# Design review: a minibinder against a beetle ATRX-like protein

A phenylalanine, next to last in the target sequence, ended a largely hydrophobic helical face and was surrounded by the starting binder's N terminus, second strand and first helix. The target was transcriptional regulator ATRX-like isoform X2 from Dendroctonus ponderosae, possibly a single domain of it. All structures and outcomes described here were predicted computationally, not measured by experiment.

Target sequence: MIGANNRFVHLLLKVLICKNCYHFNTSGEFKKDEDGSELYCRWCGQGGQVLCCSSCEFVFCKRCIKNNFGVKKFKEIRNSDDWSCFRCHPEQLSSLRASCAEFMEYYRTELAYKMIRLFL

Starting minibinder, 89 residues: MKRVEFELLGGLNLLIEESYVSEEDGKYSAFVVAKIYIDDDEKSLDLSSGVGRRFEIDNFKVDSKEEAIELLVKAVIEIVDETFEELLQ

In silico complex, binder last:
């Protein structure tokens, strides 16, 4: 799950993301269509097939939902009339946020080890 | 000591600008000057526009060189953690 390209933290969702996803989310360019929904997936910045939050303007693409939660979760969301997204109901992210926290602890430990070796 | 840079999470970087360990009367202390910054690499590497924190840590009067270094590293890690938490909020 975690590779060299996934060493950034989504500042809103607090999950691990790649550099390109991070740049999109810090860009401030969140275009909307006429119904008030955003045009691009708030996770990755890609367009295409998106699912809309019933409670806010965020949309999330099919790929991000499938890749992070699996096909069963995607089908549940697609078939729902009133899905509330990961911003509105962040408890859905608990496992991913836990993984992010574990990676941050691992990284801190490795940094300490490298510095001790440097100063010796 | 030479300048050494570490890549951190969230696009942060830690640059060690100066570091040494000193001994006086059987006591050891460790010193570091360091900088934490965000690399805005897509535009020009303009460090003046990034989130930056420059700091110095000195004077750990302890009985061993290893302990002085461990205390220094712990203090640096605490500052890195604080900077990362500020970035999240």
């Amino acid at each position: 799950m975690i590779g060299a390209n996934n060493r950034f933290v989504h500042l809103l969702l607090k999950v691990l993301i790649c550099k390109n996803c991070y740049h999109f989310n810090t860009s401030g360019e969140f275009k909307k269509d006429e119904d008030g929904s955003e045009l691009y997936c708030r996770w990755c910045g890609q367009g295409g097939q998106v699912l809309c939050c019933s409670s806010c303007e965020f949309v999330f693409c099919k790929r991000c939902i499938k890749n992070n939660f699996g096909v069963k979760k995607f089908k549940e969301i697609r078939n729902s009339d009133d899905w509330s997204c990961f911003r509105c109901h962040p408890e859905q992210l608990s496992s991913l946020r836990a993984s992010c926290a574990e990676f941050m602890e691992y990284y801190r430990t490795e940094l300490a080890y490298k510095m001790i070796r440097l100063f010796l | 000591m030479k300048r050494v840079e570490f890549e951190l999470l969230g696009g942060l970087n830690l640059l060690i600008e100066e570091s040494y360990v000193s001994e006086e009367d059987g006591k050891y202390s460790a010193f570091v000057v360091a900088k934490i910054y965000i690399d805005d690499d897509e535009k020009s590497l303009d460090l003046s526009s990034g989130v930056g924190r420059r700091f110095e840590i000195d004077n750990f009067k302890v009985d061993s060189k290893e302990e002085a270094i461990e205390l220094l590293v712990k203090a640096v890690i605490e500052i890195v953690d604080e900077t990362f938490e500020e970035l999240l909020q």

The binder's first strand and first helix lay along the target helix from Phe103 to Phe119, while binder Glu7 and Asp81 formed salt bridges with target Arg7 and Arg108, respectively. Each mutant was compared with the parent sequence, meaning the best design up to that point.

## p.Leu8Met, p.Val73Lys and p.Gln89Asp

This mutant was strongly disfavored by the calculation, and no reliable complex emerged. Binder Leu8 had touched target Leu111, while binder Gln89 had no lasting partner. Val73, on the binder's first helix, had nestled among target Ala112, Met115, Ile116 and Phe119. Burying a lysine's charge there was a plausible cause, though that edit was not tested alone.

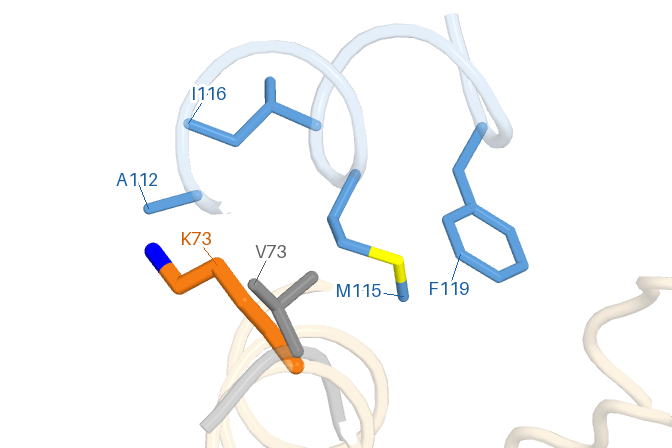
The p.Val73Lys edit, with the old side chain gray, the new one orange, and target Ala112, Met115, Ile116 and Phe119 blue. Here and below, any dashes link polar atoms that lie close in one sampled model; a bond that most other predictions lack is treated as absent in the text.

## p.Gly10Ile, p.Val76Thr and p.Ile77Thr

The calculation disfavored these edits and could not place the binder with confidence. In the parent sequence, loop residue Gly10 shared a backbone hydrogen bond with target Arg7, and helix residues Val76 and Ile77 both met target Met115. Threonines would bring hydroxyls into that nonpolar seam, and isoleucine would restrict the loop. Either might have contributed.

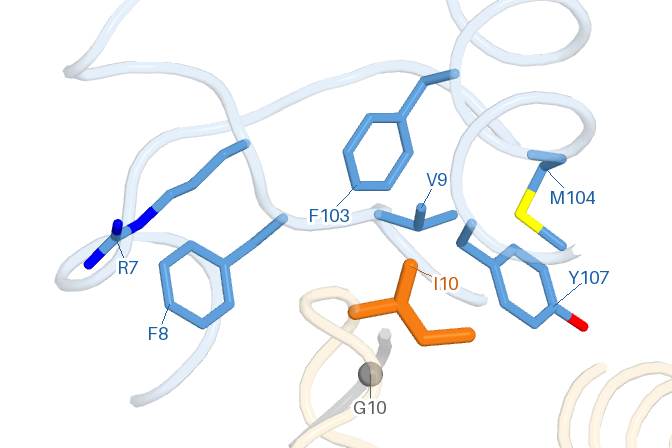
The p.Gly10Ile edit beside target Arg7, Phe8 and Val9.

## p.Gly10Leu and p.Asp40Tyr

This pair was neither favored nor disfavored, and was not kept. Binder Leu10 exchanged glycine's backbone hydrogen bond for packing against target Val9 and Tyr22, perhaps an even trade. Binder loop position 40 had no persistent target contact with either side chain.

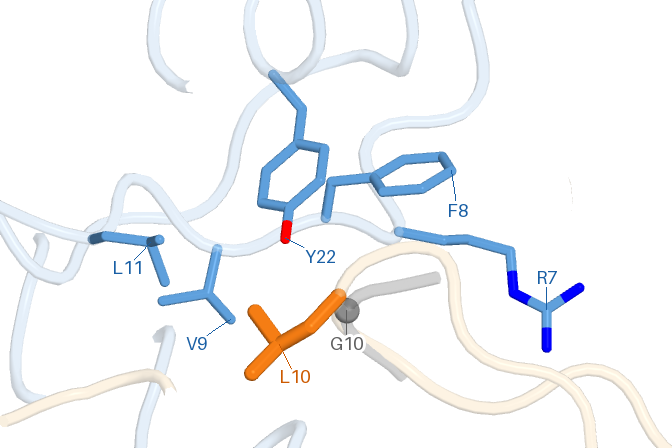
The p.Gly10Leu edit with target Arg7, Val9 and Tyr22.

## p.Leu9Pro and p.Glu42Asn

The calculation was indifferent to this mutant, so the parent sequence stood. In the binder's first strand, Pro9 retained leucine's contacts with target Phe103, Met104 and Tyr107 but no longer reached Arg7, which also lost its salt bridge to binder Glu7. Binder loop position 42 stayed outside the interface. Proline usually suits strands poorly, yet this background tolerated it.

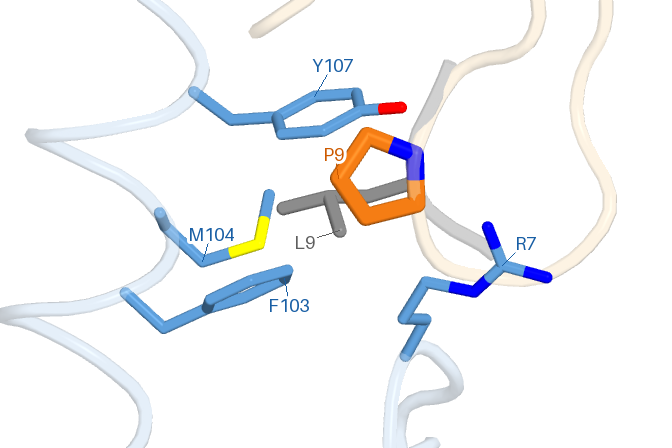
The p.Leu9Pro edit among target Arg7, Phe103, Met104 and Tyr107.

## p.Asp41Ser and p.Asp81Ala

These edits were favored by the calculation, and both were carried forward. On the binder helix, Ala81 gave up aspartate's salt bridge with target Arg108 and touched Met104. The binder shifted, so that its Glu78 paired with Arg108, its Val80 met target Leu111 and its Val21 met Phe119, although its Glu7 lost a salt bridge.

A small, helix-friendly alanine may have let the helices settle together while another acid served the arginine. Binder loop position 41 had no stable contact before or after, but its contribution was not separated.

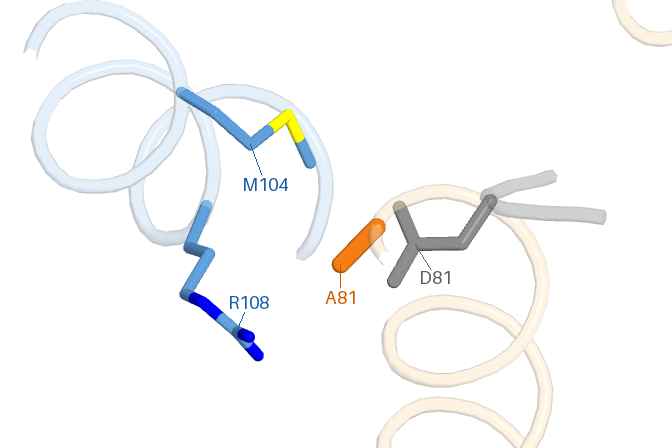
The p.Asp81Ala edit facing target Met104 and Arg108.

## p.Leu9Pro and p.Glu42Asn, revisited

On the new parent sequence, this pair was strongly disfavored. Binder Pro9 again lost target Arg7 while keeping Phe103, Met104 and Tyr107, and binder Asn42 had no partner. This time the salt bridge from binder Glu78 to target Arg108 also disappeared, as did a backbone hydrogen bond from binder Leu87 to target Lys14. The shifted arrangement apparently had less tolerance for the same edits.

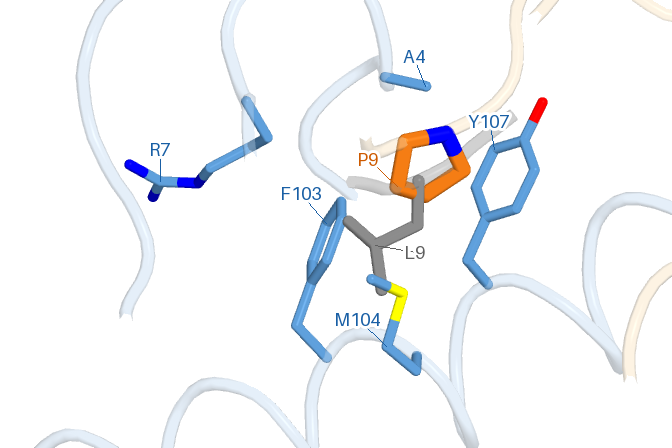
The p.Leu9Pro edit with target Ala4, Arg7, Phe103, Met104 and Tyr107.

## p.Gly10Leu, p.Glu70Phe and p.Phe84His

The calculation strongly favored this mutant, which became the parent sequence. The binder moved again. Its Leu10 replaced glycine's backbone hydrogen bonds with packing against target Val9, Leu11 and Met104, and the backbone of its Gly11 hydrogen-bonded to target Tyr22. Binder Phe84 had touched Val9 and Met104, whereas His84 lay against Met104 and Arg108 and hydrogen-bonded to the arginine. Binder Phe70 only grazed target Ile116.

Because p.Gly10Leu had appeared earlier in a neutral mutant, context probably mattered. The smaller, polar histidine may have left room for leucine on the hydrophobic patch, but no single edit could be credited.

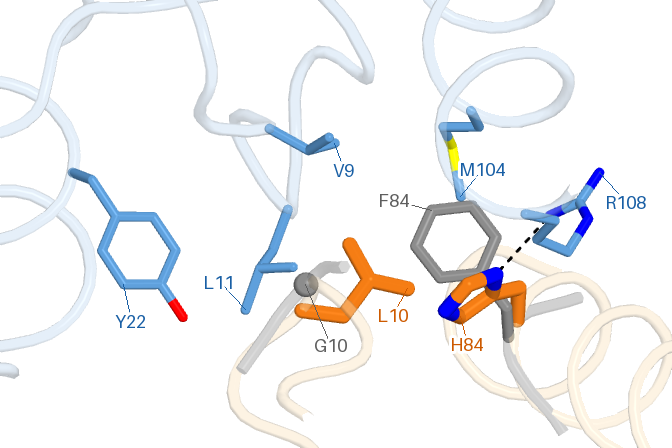
The p.Gly10Leu and p.Phe84His edits with target Val9, Leu11, Tyr22, Met104 and Arg108, the old binder overlaid on the new pose.

## p.Leu9Pro and p.Leu88Asn

This combination was heavily disfavored, leaving the binder's placement uncertain. Binder Leu88 had rested against target Lys14 and Met104, with a backbone hydrogen bond to Lys14. Putting polar asparagine there, together with proline in the strand, may have loosened both sides of the modelled hold on Met104.

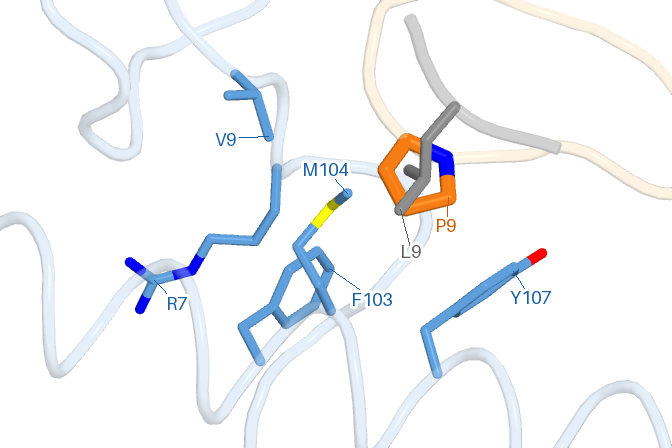
The p.Leu9Pro edit near target Val9, Phe103, Met104 and Tyr107.

## p.Lys43Thr, p.Ile77Gln and p.Glu85Asp

The calculation disfavored these edits by a wide margin. Binder Ile77 had fitted against target Arg108, Leu111 and Ala112. Glutamine kept Ala112 and hydrogen-bonded to the Arg108 backbone but lost Leu111, suggesting that a polar bond was a poor substitute for nonpolar packing. Binder Thr43 merely brushed target His23 and Thr26, and binder Asp85 made no lasting contact.

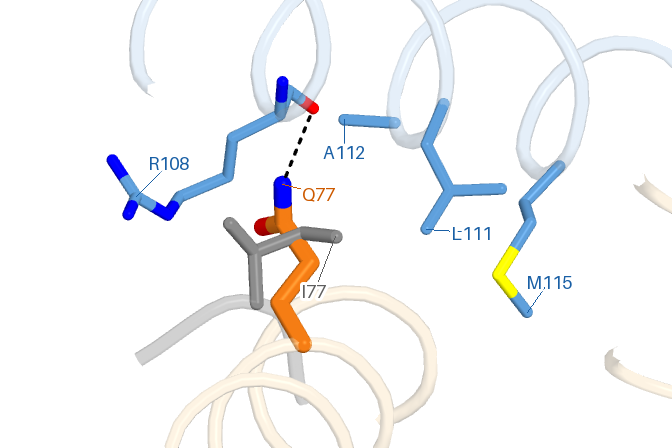
The p.Ile77Gln edit against target Arg108, Leu111, Ala112 and Met115.

## p.Leu9Pro, p.Asp40Tyr and p.Ile77Gln

This mutant was strongly disfavored. In a shifted pose, binder Gln77 hydrogen-bonded to the target Arg108 backbone but preserved none of isoleucine's packing. Binder Pro9 kept leucine's partners, and Tyr40 found none. The result strengthened the suspicion about glutamine, although proline offered another explanation.

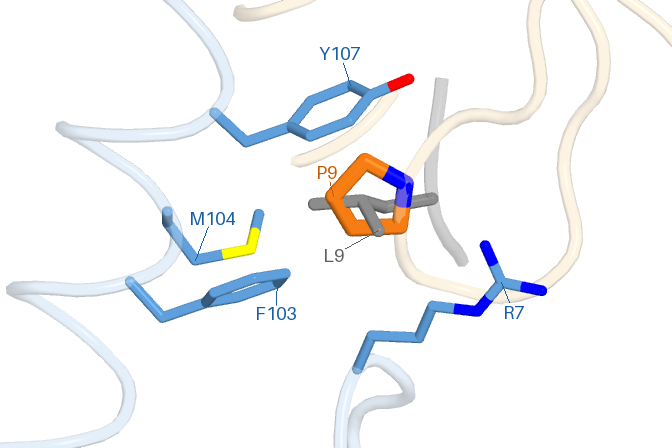
The p.Leu9Pro edit beside target Arg7, Phe103, Met104 and Tyr107.

## p.Asp40Tyr, p.Ala81Glu and p.Glu85Asp

Together, these edits were sharply disfavored by the calculation. Binder Glu81 added a salt bridge to target Arg108, which alanine had simply touched, while binder positions 40 and 85 remained unengaged. However, binder Leu10 lost target Met104, and binder Gly11 lost its bond to Tyr22. Accommodating the longer, charged side chain may have disturbed more than the salt bridge repaid.

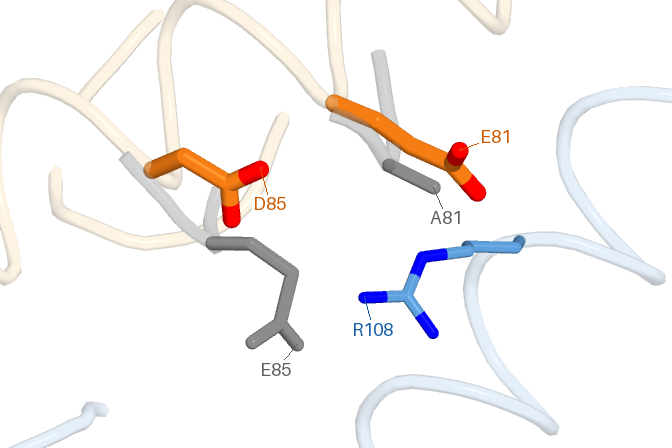
The p.Ala81Glu and p.Glu85Asp edits with target Arg108.

## p.Leu10Gly, p.Gly11Asp and p.Ala81Asp

The calculation heavily disfavored this mutant. The binder repositioned and recovered several starting contacts: its Gly10 hydrogen-bonded to target Arg7, and its Glu7 and Asp81 formed their salt bridges. Binder Asp11 traded glycine's bond to target Tyr22 for one to His23, and touched Phe8. These gains seemingly failed to make up for losses that included Leu10's hydrophobic packing.

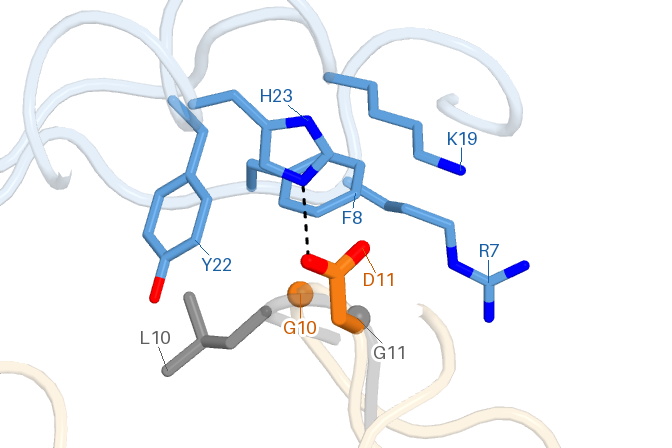
The p.Leu10Gly and p.Gly11Asp edits with target Arg7, Phe8, Tyr22 and His23, the old binder overlaid on the new pose.

## p.Glu7Ala, p.Glu66Lys and p.Val76Tyr

This set was disfavored by the calculation. Binder Ala7 preserved the backbone hydrogen bond to target Tyr107, and binder Lys66 lost only a glancing contact with target Leu120. Binder Tyr76 met target Met115 as valine had, but binder Phe6 lost Met115 and binder Val73 lost Phe119. The bulky ring may have crowded its neighbors.

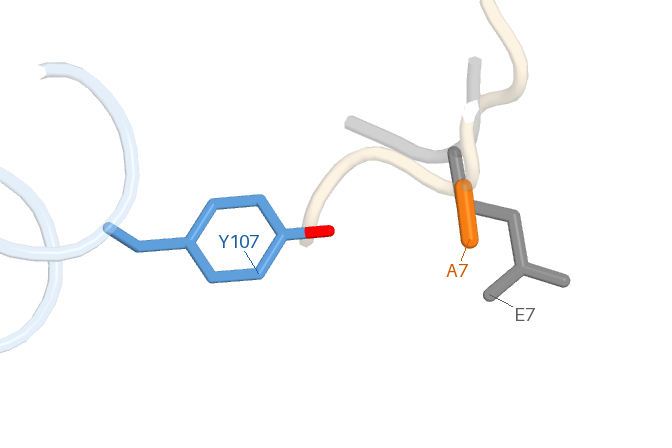
The p.Glu7Ala edit next to target Tyr107.

## p.Glu7Ile, p.Lys65Met and p.His84Asp

The calculation disfavored this combination. Binder Ile7 also retained the backbone bond to target Tyr107, and binder Met65 just reached target Leu120. Binder Asp84 kept target Met104 but replaced histidine's packing and hydrogen bond at Arg108 with a salt bridge, while binder Leu14 lost Met115. A polar ring may have suited this partly hydrophobic spot better than a short acid.

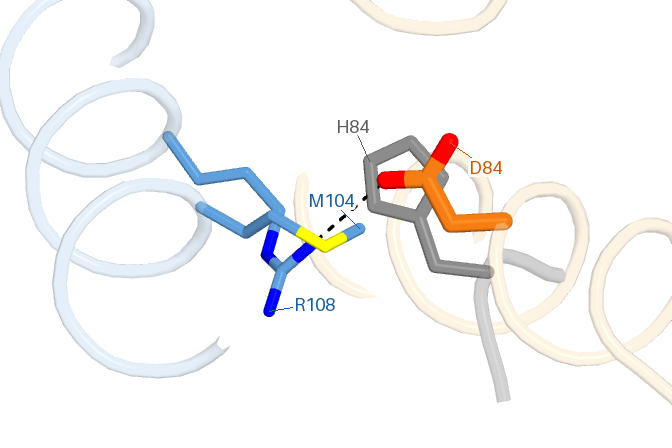
The p.His84Asp edit with target Met104 and Arg108.

## p.Leu9Pro, p.Val76Leu and p.Leu88Asn

These edits were strongly disfavored and yielded no dependable model of the complex. The same edits at binder positions 9 and 88 had already done that without p.Val76Leu, so little could be learned about leucine opposite target Met115.

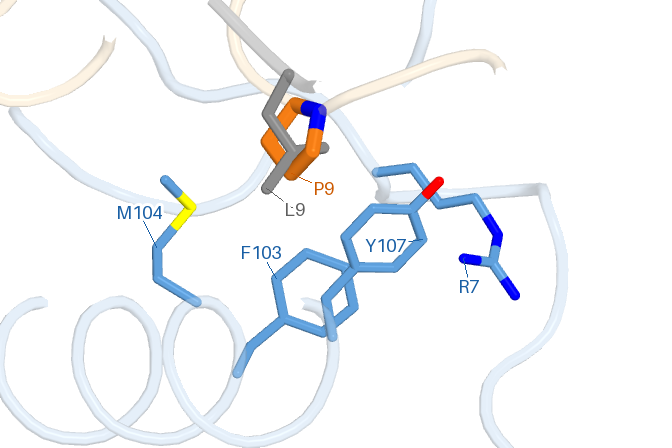
The p.Leu9Pro edit facing target Arg7, Phe103, Met104 and Tyr107.

## p.Leu9Ile, p.Ser19Asn and p.Leu88Ala

By a large margin, the calculation disfavored this mutant. Binder Ile9 kept leucine's partners, and Asn19, in the second strand, touched target Leu118 as well as Phe119. Binder Ala88 only skimmed target Leu11 and Lys14, losing Met104 and the hydrogen bond to Lys14. Binder Leu10 also lost Met104, so uncovering that methionine was a possible cause.

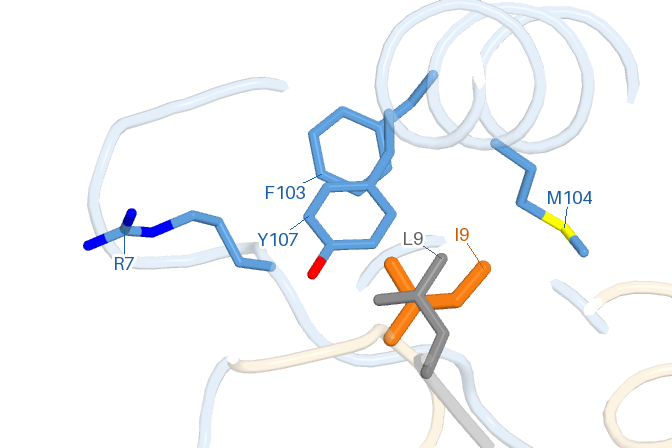
The p.Leu9Ile edit among target Arg7, Phe103, Met104 and Tyr107.

## The resulting design

The best design combined p.Asp41Ser and p.Asp81Ala with p.Gly10Leu, p.Glu70Phe and p.Phe84His. The calculation strongly favored it over the start and predicted its interface with confidence.

Final sequence: MKRVEFELLLGLNLLIEESYVSEEDGKYSAFVVAKIYIDDSEKSLDLSSGVGRRFEIDNFKVDSKEEAIFLLVKAVIEIVAETHEELLQ

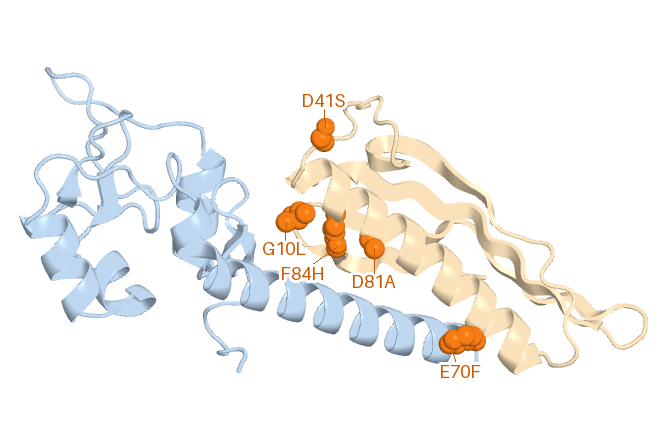
The whole final complex, with the target pale blue, the binder pale orange and side chains that differ from the start as orange spheres.

## What the predictions favored

Since every mutant carried several edits, preferences at individual positions remained inferences. Along the target helix from Leu111 to Phe119, the predictions favored a hydrophobic surface, supplied by binder Phe6, Ile69, Leu72, Val73, Val76 and Ile77. Around target Met104, they favored leucines at binder positions 9, 10 and 88, with Gly11 offering its backbone to target Tyr22. Opposite target Arg108, they favored a small residue at binder position 81 and a hydrogen-bonding ring at 84.

The binder features to avoid, judging from the disfavored mutants, were charged or polar side chains at 73 and 77, threonine or tyrosine at 76, and a small or polar residue at 88. Proline at 9 was tolerated only in the starting background. Mutants introducing an acid at 81 or 84 were disfavored even though each formed a salt bridge with target Arg108.